# Fitting a nanobody to a bacterial MIP18 family-like domain

We start with a nanobody that lies across a largely helical face of its target, a bacterial MIP18 family-like domain-containing protein. All three of its binding loops, the CDRs, take part, along with a little of the framework.

Here is the target: MSLEEAILERLKTVIDPETNADVVRMRLVDNLSVDACGKVRYTFRPSSFVCPIAVMLALNIKRAVAEVPGVTGQEIAVEDYLMAKELEKLINEEI

And here is the starting binder: DVQLVESGGGLVQAGGSLRLSCAASGFISEYDIMYWGRQAPGKGREWVSFILEPRNFIAYASSVKGRFTISRDNAKNTLYLQMNNLKPEDTALYYCAKLSSVNYGIYPSWGQGTQVTVSS

A model of the two together, with the target as the first chain:
């Protein structure tokens, strides 16, 4: 199983509470790629333009990806959200 | 677990101000989202404002932006909503809420609410 496949399988455990379906099925994660060093890049597109649930969902996605063995870092783009740039800054910063 | 208790509601004339408080008992994770929602008579619940802890990410519904200010006092474990220039359409039960993540599920919890009534 490739690292990309392992990431996608882990993301199936992350549930969008608005649809009760996983984020992969809902296509909330797009443009997924992993480089040779284990750096992961993807785009998060929430299903709701302004909902605070989208922020929690983005954080859940980030944590789930970080738990996959072999992941060394993440670079996340956010689209289709009113506060896309602010959310992008939040989830890409170390806390 | 965590209890949320709202206070500060009341009757106020249009153009007036109120400050709502939400006292939290117990631990709030850095990944929890605290927010204010409201429910007007005969309508569904809507979010008003939220803040992510630590207090680096703050957002407002368009209907209240520029009039309402969310804040938190970590020493008192209390969430605030300063409401200025109140309008009759702001009349609602205002509730404090927390979004928590458990095993990648999202679980809201919320208090009983405090009534805000704005007369014309």

Numbering runs sequentially along each chain, with no antibody scheme. In the middle, binder I33, W47, F50 and L99 cover a hydrophobic patch made of target V50, P52, I53, V55 and M56. On one side, CDR2 leans on the target from M83 to L90. On the other, CDR3 places Y104 by target N60, R63 and E67, and I106 by target P17, M56 and L57.

The structures are models, and every verdict on binding is a prediction computed from them, with nothing measured. Each round swaps binder residues in the running best and is compared with it.

## Round 1

We swap G to K at position 105, in CDR3, and the modelled interaction gets stronger. The glycine only grazes target N60, whereas the lysine rests against target I15. Lysine has a long hydrocarbon stem beneath its charge, which plausibly suits this nonpolar neighbour. We carry K105 forward.

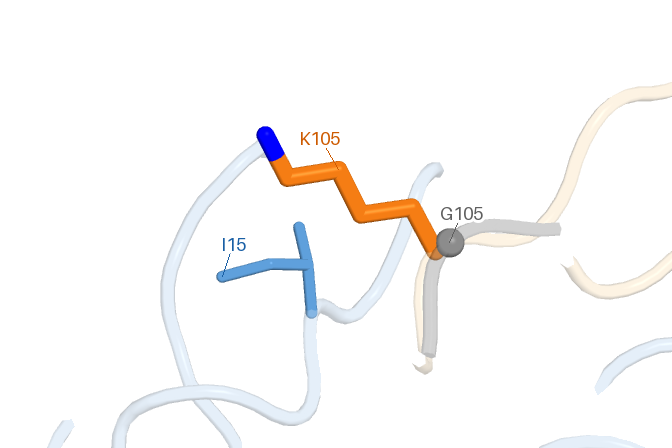
G to K at position 105 beside target I15, with the old side chain gray, the new one orange and the target blue. Only one of the repeated predictions is pictured each time, with dashes for its possible hydrogen bonds; the discussion ignores those that don't recur across predictions.

## Round 2

Next come Y to D at position 31, R to G at 55 and K to G at 105. Together they are predicted to destabilize the complex. Position 31 leaves target R63, position 55 loses target L90 and its salt bridge to E94, and position 105 gives up target I15. Undoing the previous gain probably explains at least part of this.

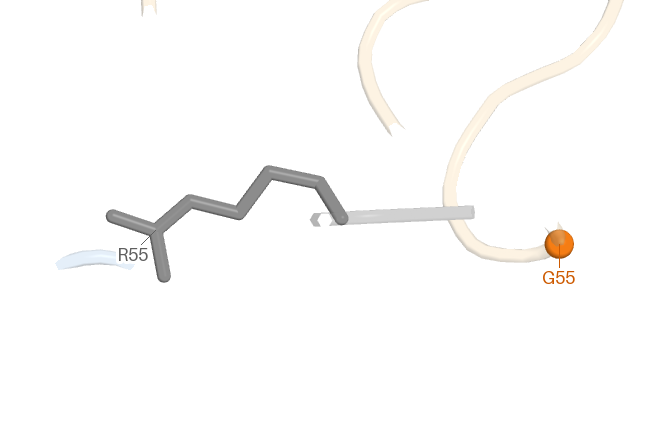
R to G at position 55, with the old binder laid onto the new pose and no target residue near enough to draw.

## Round 3

Take F to Y at position 50, S to I at 101 and Y to V at 104. The modelled interaction gets much weaker. This variant cannot be placed reliably, so we know only what is at stake. In the running best, F50 covers target P52 and V55, S101 hydrogen-bonds to target N60, and Y104 reaches from target V14 to E67. Disturbing any of these could matter.

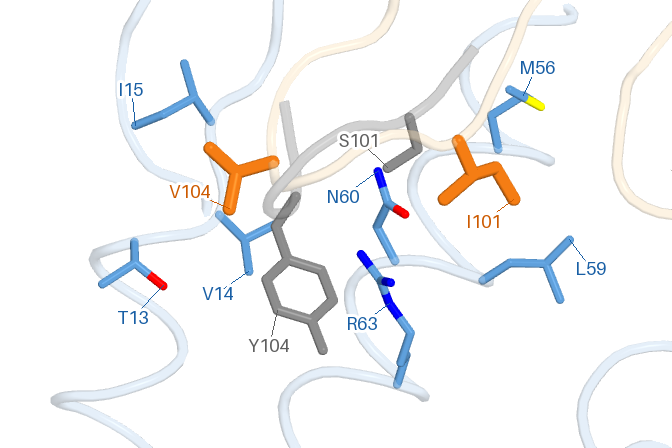
Y to V at position 104 and S to I at 101, with target residues including V14, M56, N60 and R63.

## Round 4

With Y to F at position 35, S to Y at 100 and K to G at 105, the modelled interaction weakens. Position 35 no longer holds target P52, and the larger ring at 100 still only brushes target M56. The contact with target I15 goes too, so we cannot isolate the cost of removing the hydroxyl at 35.

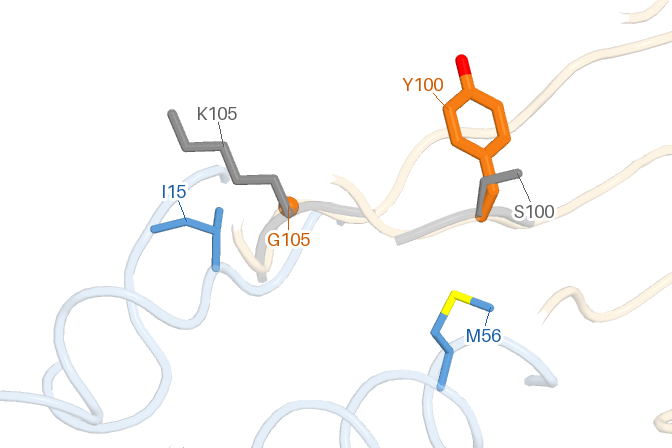
K to G at position 105 and S to Y at 100, with target I15 and M56.

## Round 5

Now a single swap, R to S at position 55, leaves predicted stability about the same. The arginine lies against target L90 and forms a salt bridge with target E94, while the serine just skims L90. Apparently that bridge adds little, perhaps because water solvates the separate charges nearly as well. The running best keeps R55.

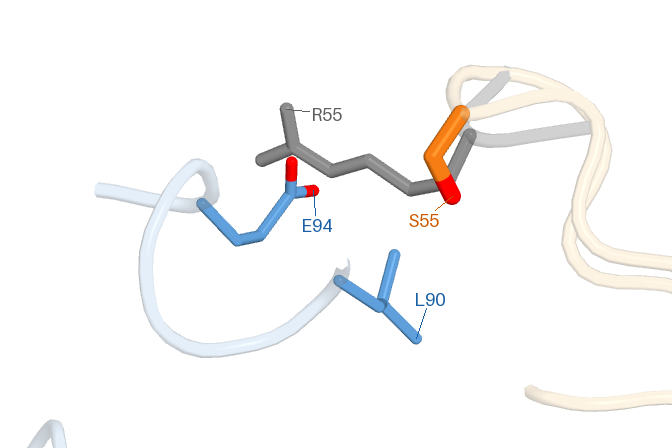
R to S at position 55, with target L90 and E94.

## Round 6

We try Y to Q at position 31, in CDR1, and the modelled interaction hardly moves. A hydrogen bond to target R63 replaces the ring's packing there, and binder R55 gains a hydrogen bond to the backbone of target L90. It looks like an even trade, and Y31 stays.

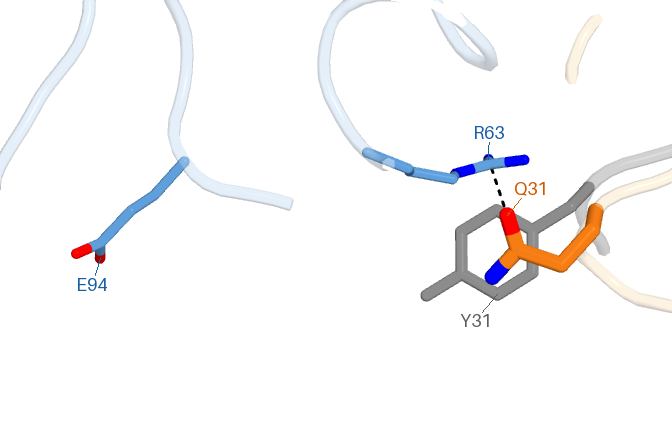
Y to Q at position 31, with target R63 and E94.

## Round 7

Here we combine Y to D at position 31, E to V at 53 and K to R at 105. Predicted stability is essentially unchanged. D31 forms a salt bridge with target R63, R105 keeps target I15 and hydrogen-bonds to target N20, and position 53 stays out of contact. The new polar bonds may only repay the cost of shedding water. We keep none of these swaps.

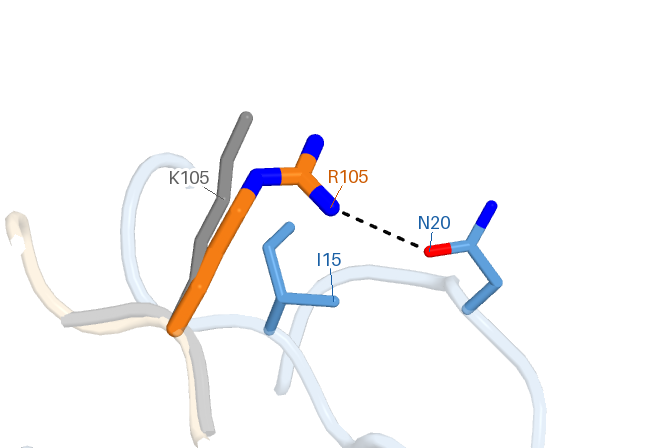
K to R at position 105, with target I15 and N20.

## Round 8

Swapping Y to F at position 31, I to T at 33 and F to M at 57 is predicted to destabilize the complex. The ring at 31 shifts from target R63 to L59. The smaller, more polar T33 scarcely reaches target V55 and M56, and M57 keeps target M83 and E86 but loses L87 and L90. Binder Y104 also stops packing against target E67. Thinner hydrophobic coverage is a likely cause, though no swap can be singled out.

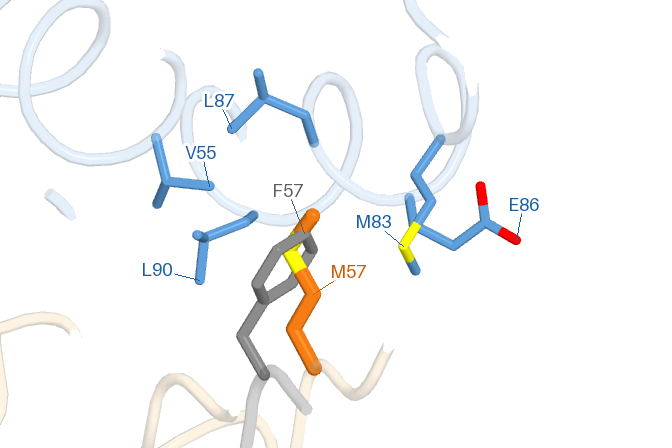
F to M at position 57, with target V55, M83, E86, L87 and L90.

## Round 9

Now we make R to S at position 55, A to L at 59 and Y to V at 104. The modelled interaction gets weaker. Binder L59 adds contact with target E86, while binder F57 loses target M83. Valine at 104 stays near target V14 and N60 but loses R63, E67 and the backbone bond to I15. Since S55 alone is about neutral, suspicion falls on the other swaps, especially the missing tyrosine.

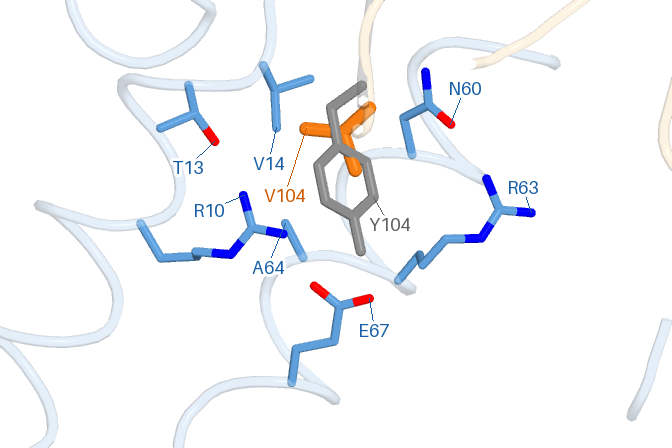
Y to V at position 104, with target residues including V14, N60, R63 and E67.

## Round 10

The swaps are R to Y at position 55, L to Y at 99 and Y to S at 104, and they are predicted to destabilize the complex. Y55 keeps target L90 but not E94. Both position 99 and binder W47 lose target P52. Serine at 104 offers a hydroxyl, but seems too short to reach target E67 or fill the ring's space.

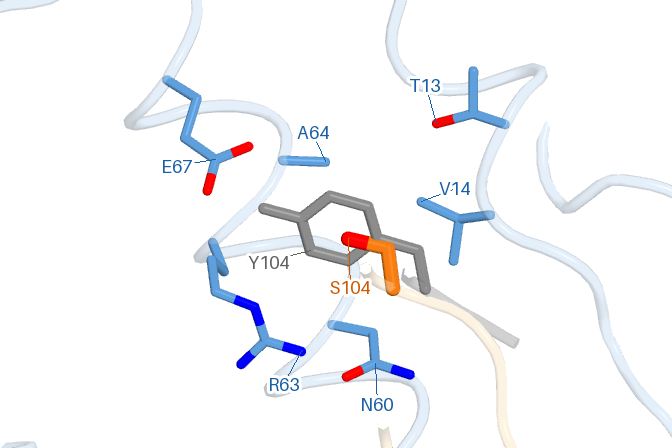
Y to S at position 104, with target T13, V14, N60, R63, A64 and E67.

## Round 11

Consider D to V at position 32, I to W at 58 and Y to S at 104. The result is a weaker modelled interaction. Positions 32 and 58 lose only marginal contacts. S104 hydrogen-bonds to target R10 and retains V14 and I15, but lets go of the target helix from N60 to E67. Every variant lacking Y104 has fared worse, which points to that ring, although it never changes alone.

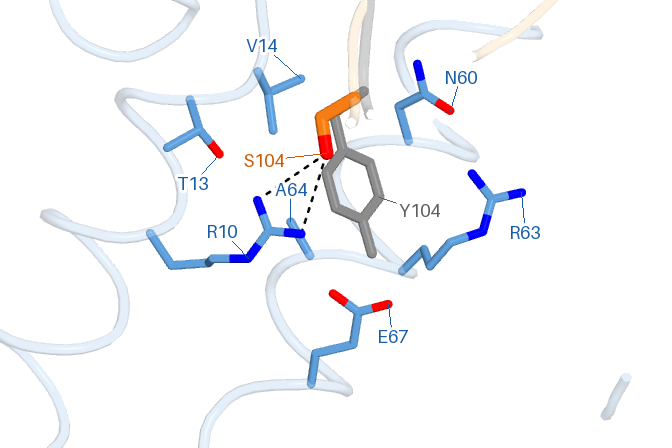
Y to S at position 104, with target residues including R10, V14, N60 and E67.

## Round 12

In CDR2 we swap E to P at position 53, P to K at 54 and R to S at 55. This is predicted to stabilize the complex. The contacts do not explain why: positions 53 and 54 hold nothing steadily, the salt bridge to target E94 disappears, and binder F57 and S101 lose target M83 and M56, respectively. Moving the proline may favor a better loop shape. All three swaps join the running best.

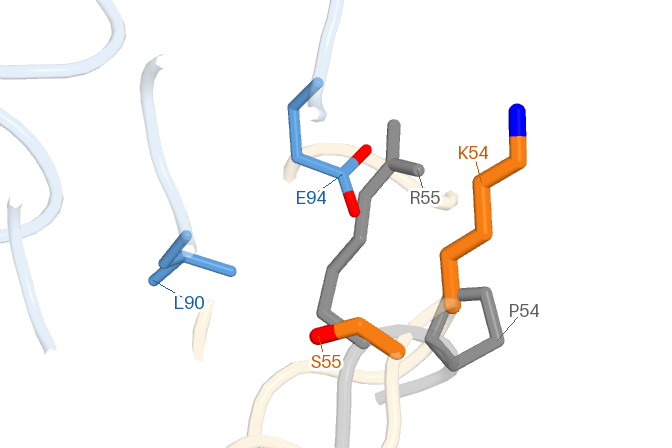
R to S at position 55 and P to K at 54, with target L90 and E94.

## Round 13

With E to D at position 30, N to G at 56 and F to L at 57, the modelled interaction gets stronger. Positions 30 and 56 stay clear of the target, and leucine rests on target L90 as phenylalanine did. Binder S55 gains a hydrogen bond to target E94, possibly because a flexible glycine next door lets the turn settle. We carry all three forward.

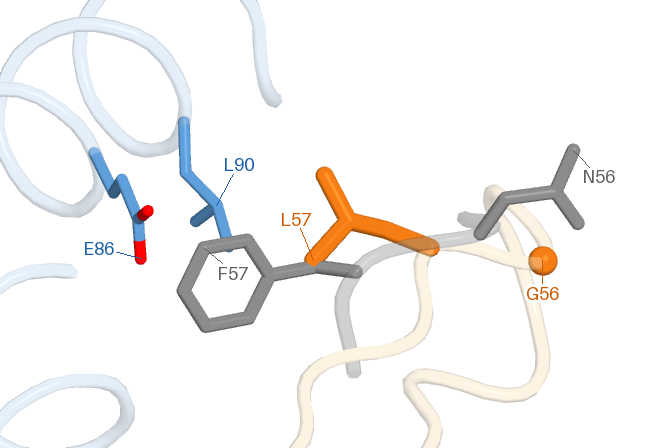
F to L at position 57 and N to G at 56, with target E86 and L90.

## Round 14

Next are M to L at position 34, N to P at 103 and P to Q at 108, a set predicted to stabilize the complex. Position 34 remains out of contact, position 103 shifts a glancing touch from target T13 to N60, and Q108 brushes target I53. Binder I33 loses target V55. These contacts offer little explanation, though proline might steady the loop beside binder Y104. This becomes the running best.

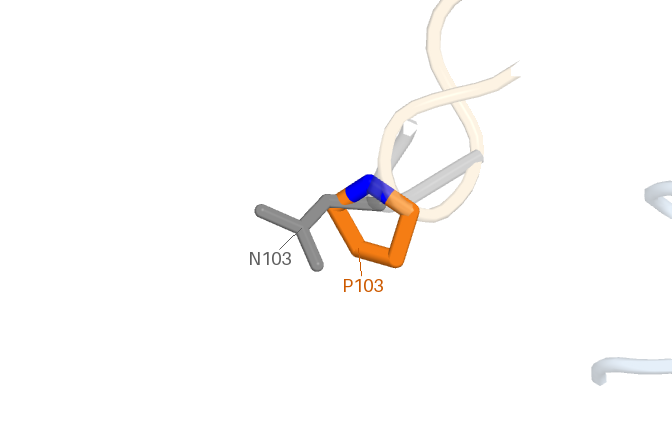
N to P at position 103, with no target residue close enough to show.

## Round 15

We try Y to K at position 35, L to I at 57 and K to N at 105. The modelled interaction gets far weaker, and no dependable pose emerges. Beforehand, Y35 sits on target P52, binder L57 on target L90 and E93, and K105 on target I15, with a hydrogen bond to target N20. A charge beside the hydrophobic centre could be costly, but the effects are entangled.

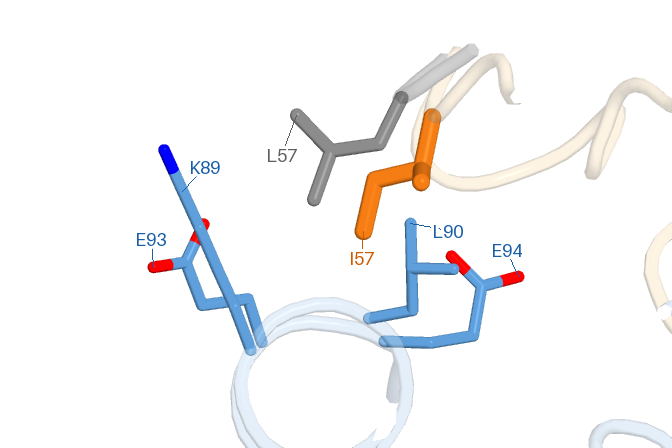
L to I at position 57, with the variant laid onto the earlier pose beside target K89, L90, E93 and E94.

## Round 16

One swap, Y to G at position 35, is predicted to destabilize the complex severely. The ring's contact with target P52 vanishes, and the effects spread. Binder I33 picks up target P52 and V55, binder L52 trades target L90 and E94 for V55, and binder Y31 loses target R63. Here the cause is isolated, and it suggests that Y35 helps seat the whole interface.

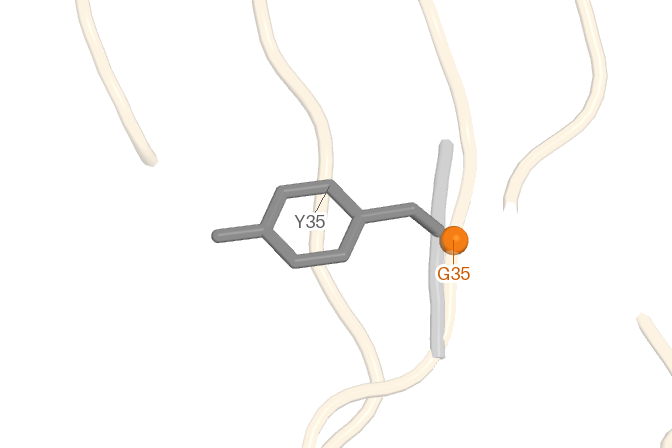
Y to G at position 35, with the old binder laid onto the new pose and no target residue within drawing range.

## Round 17

Swapping K to R at position 54 leaves the modelled interaction about as strong as before. By now the lysine lies against target E94 and I95, with a backbone hydrogen bond to E94. Arginine preserves this and adds a bond to the backbone of target I95, while binder W47 loses target V50. Either long, positive side chain seems to serve, and K54 stays.

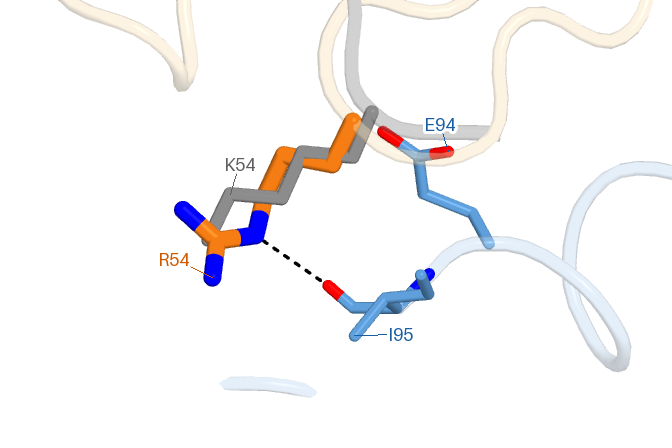
K to R at position 54, with target E94 and I95.

## Round 18

We make I to L at position 33, L to I at 57 and I to R at 106. They are predicted to destabilize the complex greatly, leaving its arrangement uncertain. In the running best, I33 meets target M56, binder L57 meets target L90 and E93, and I106 nestles among target P17, M56 and L57. Arginine seems ill suited to that nonpolar site. But isoleucine at 57 also appears in round 15, so altered branching may contribute.

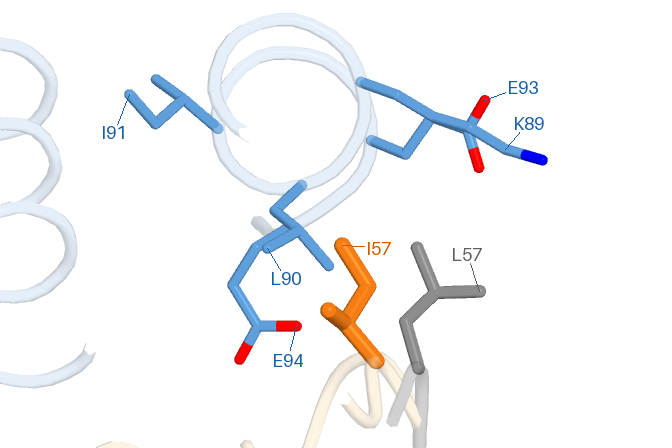
L to I at position 57, with the variant laid onto the earlier pose near target K89, L90, I91, E93 and E94.

## What this target wants

The best design overall comes from round 14, and its modelled interaction is far stronger than the starting design's. It carries D30, L34, P53, K54, S55, G56, L57, P103, K105 and Q108.

Here is its sequence: DVQLVESGGGLVQAGGSLRLSCAASGFISDYDILYWGRQAPGKGREWVSFILPKSGLIAYASSVKGRFTISRDNAKNTLYLQMNNLKPEDTALYYCAKLSSVPYKIYQSWGQGTQVTVSS

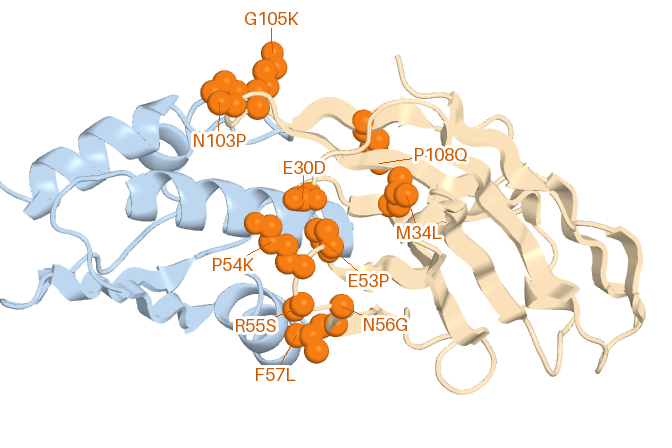
The whole final complex, with the target pale blue, the binder pale orange and side chains that differ from the start as orange spheres.

At the centre, the predictions favor aromatic and aliphatic cover. Binder Y35, W47, F50 and L99 gather around target P52, while binder I33 and I106 meet target M56. The bulk of Y35 has the most direct support.

In CDR3, they favor a small polar residue at 101 for target N60, and a tyrosine at 104 that lies along the helix and bonds to target E67, though both inferences rest on combined swaps. Position 105 benefits from a long side chain such as lysine against target I15.

In CDR2, they favor the remodelled turn as a package, with binder K54 and S55 engaging target E94 and leucines at 52 and 57 against target L90.

The predictions argue against stripping away the rings at 35 and 104 and, more tentatively, against putting charges at 35 or 106 or isoleucine at 57. An extra hydrogen bond or salt bridge at the rim does not reliably help. What they favor is keeping the hydrophobic centre covered while adjusting the loops around it.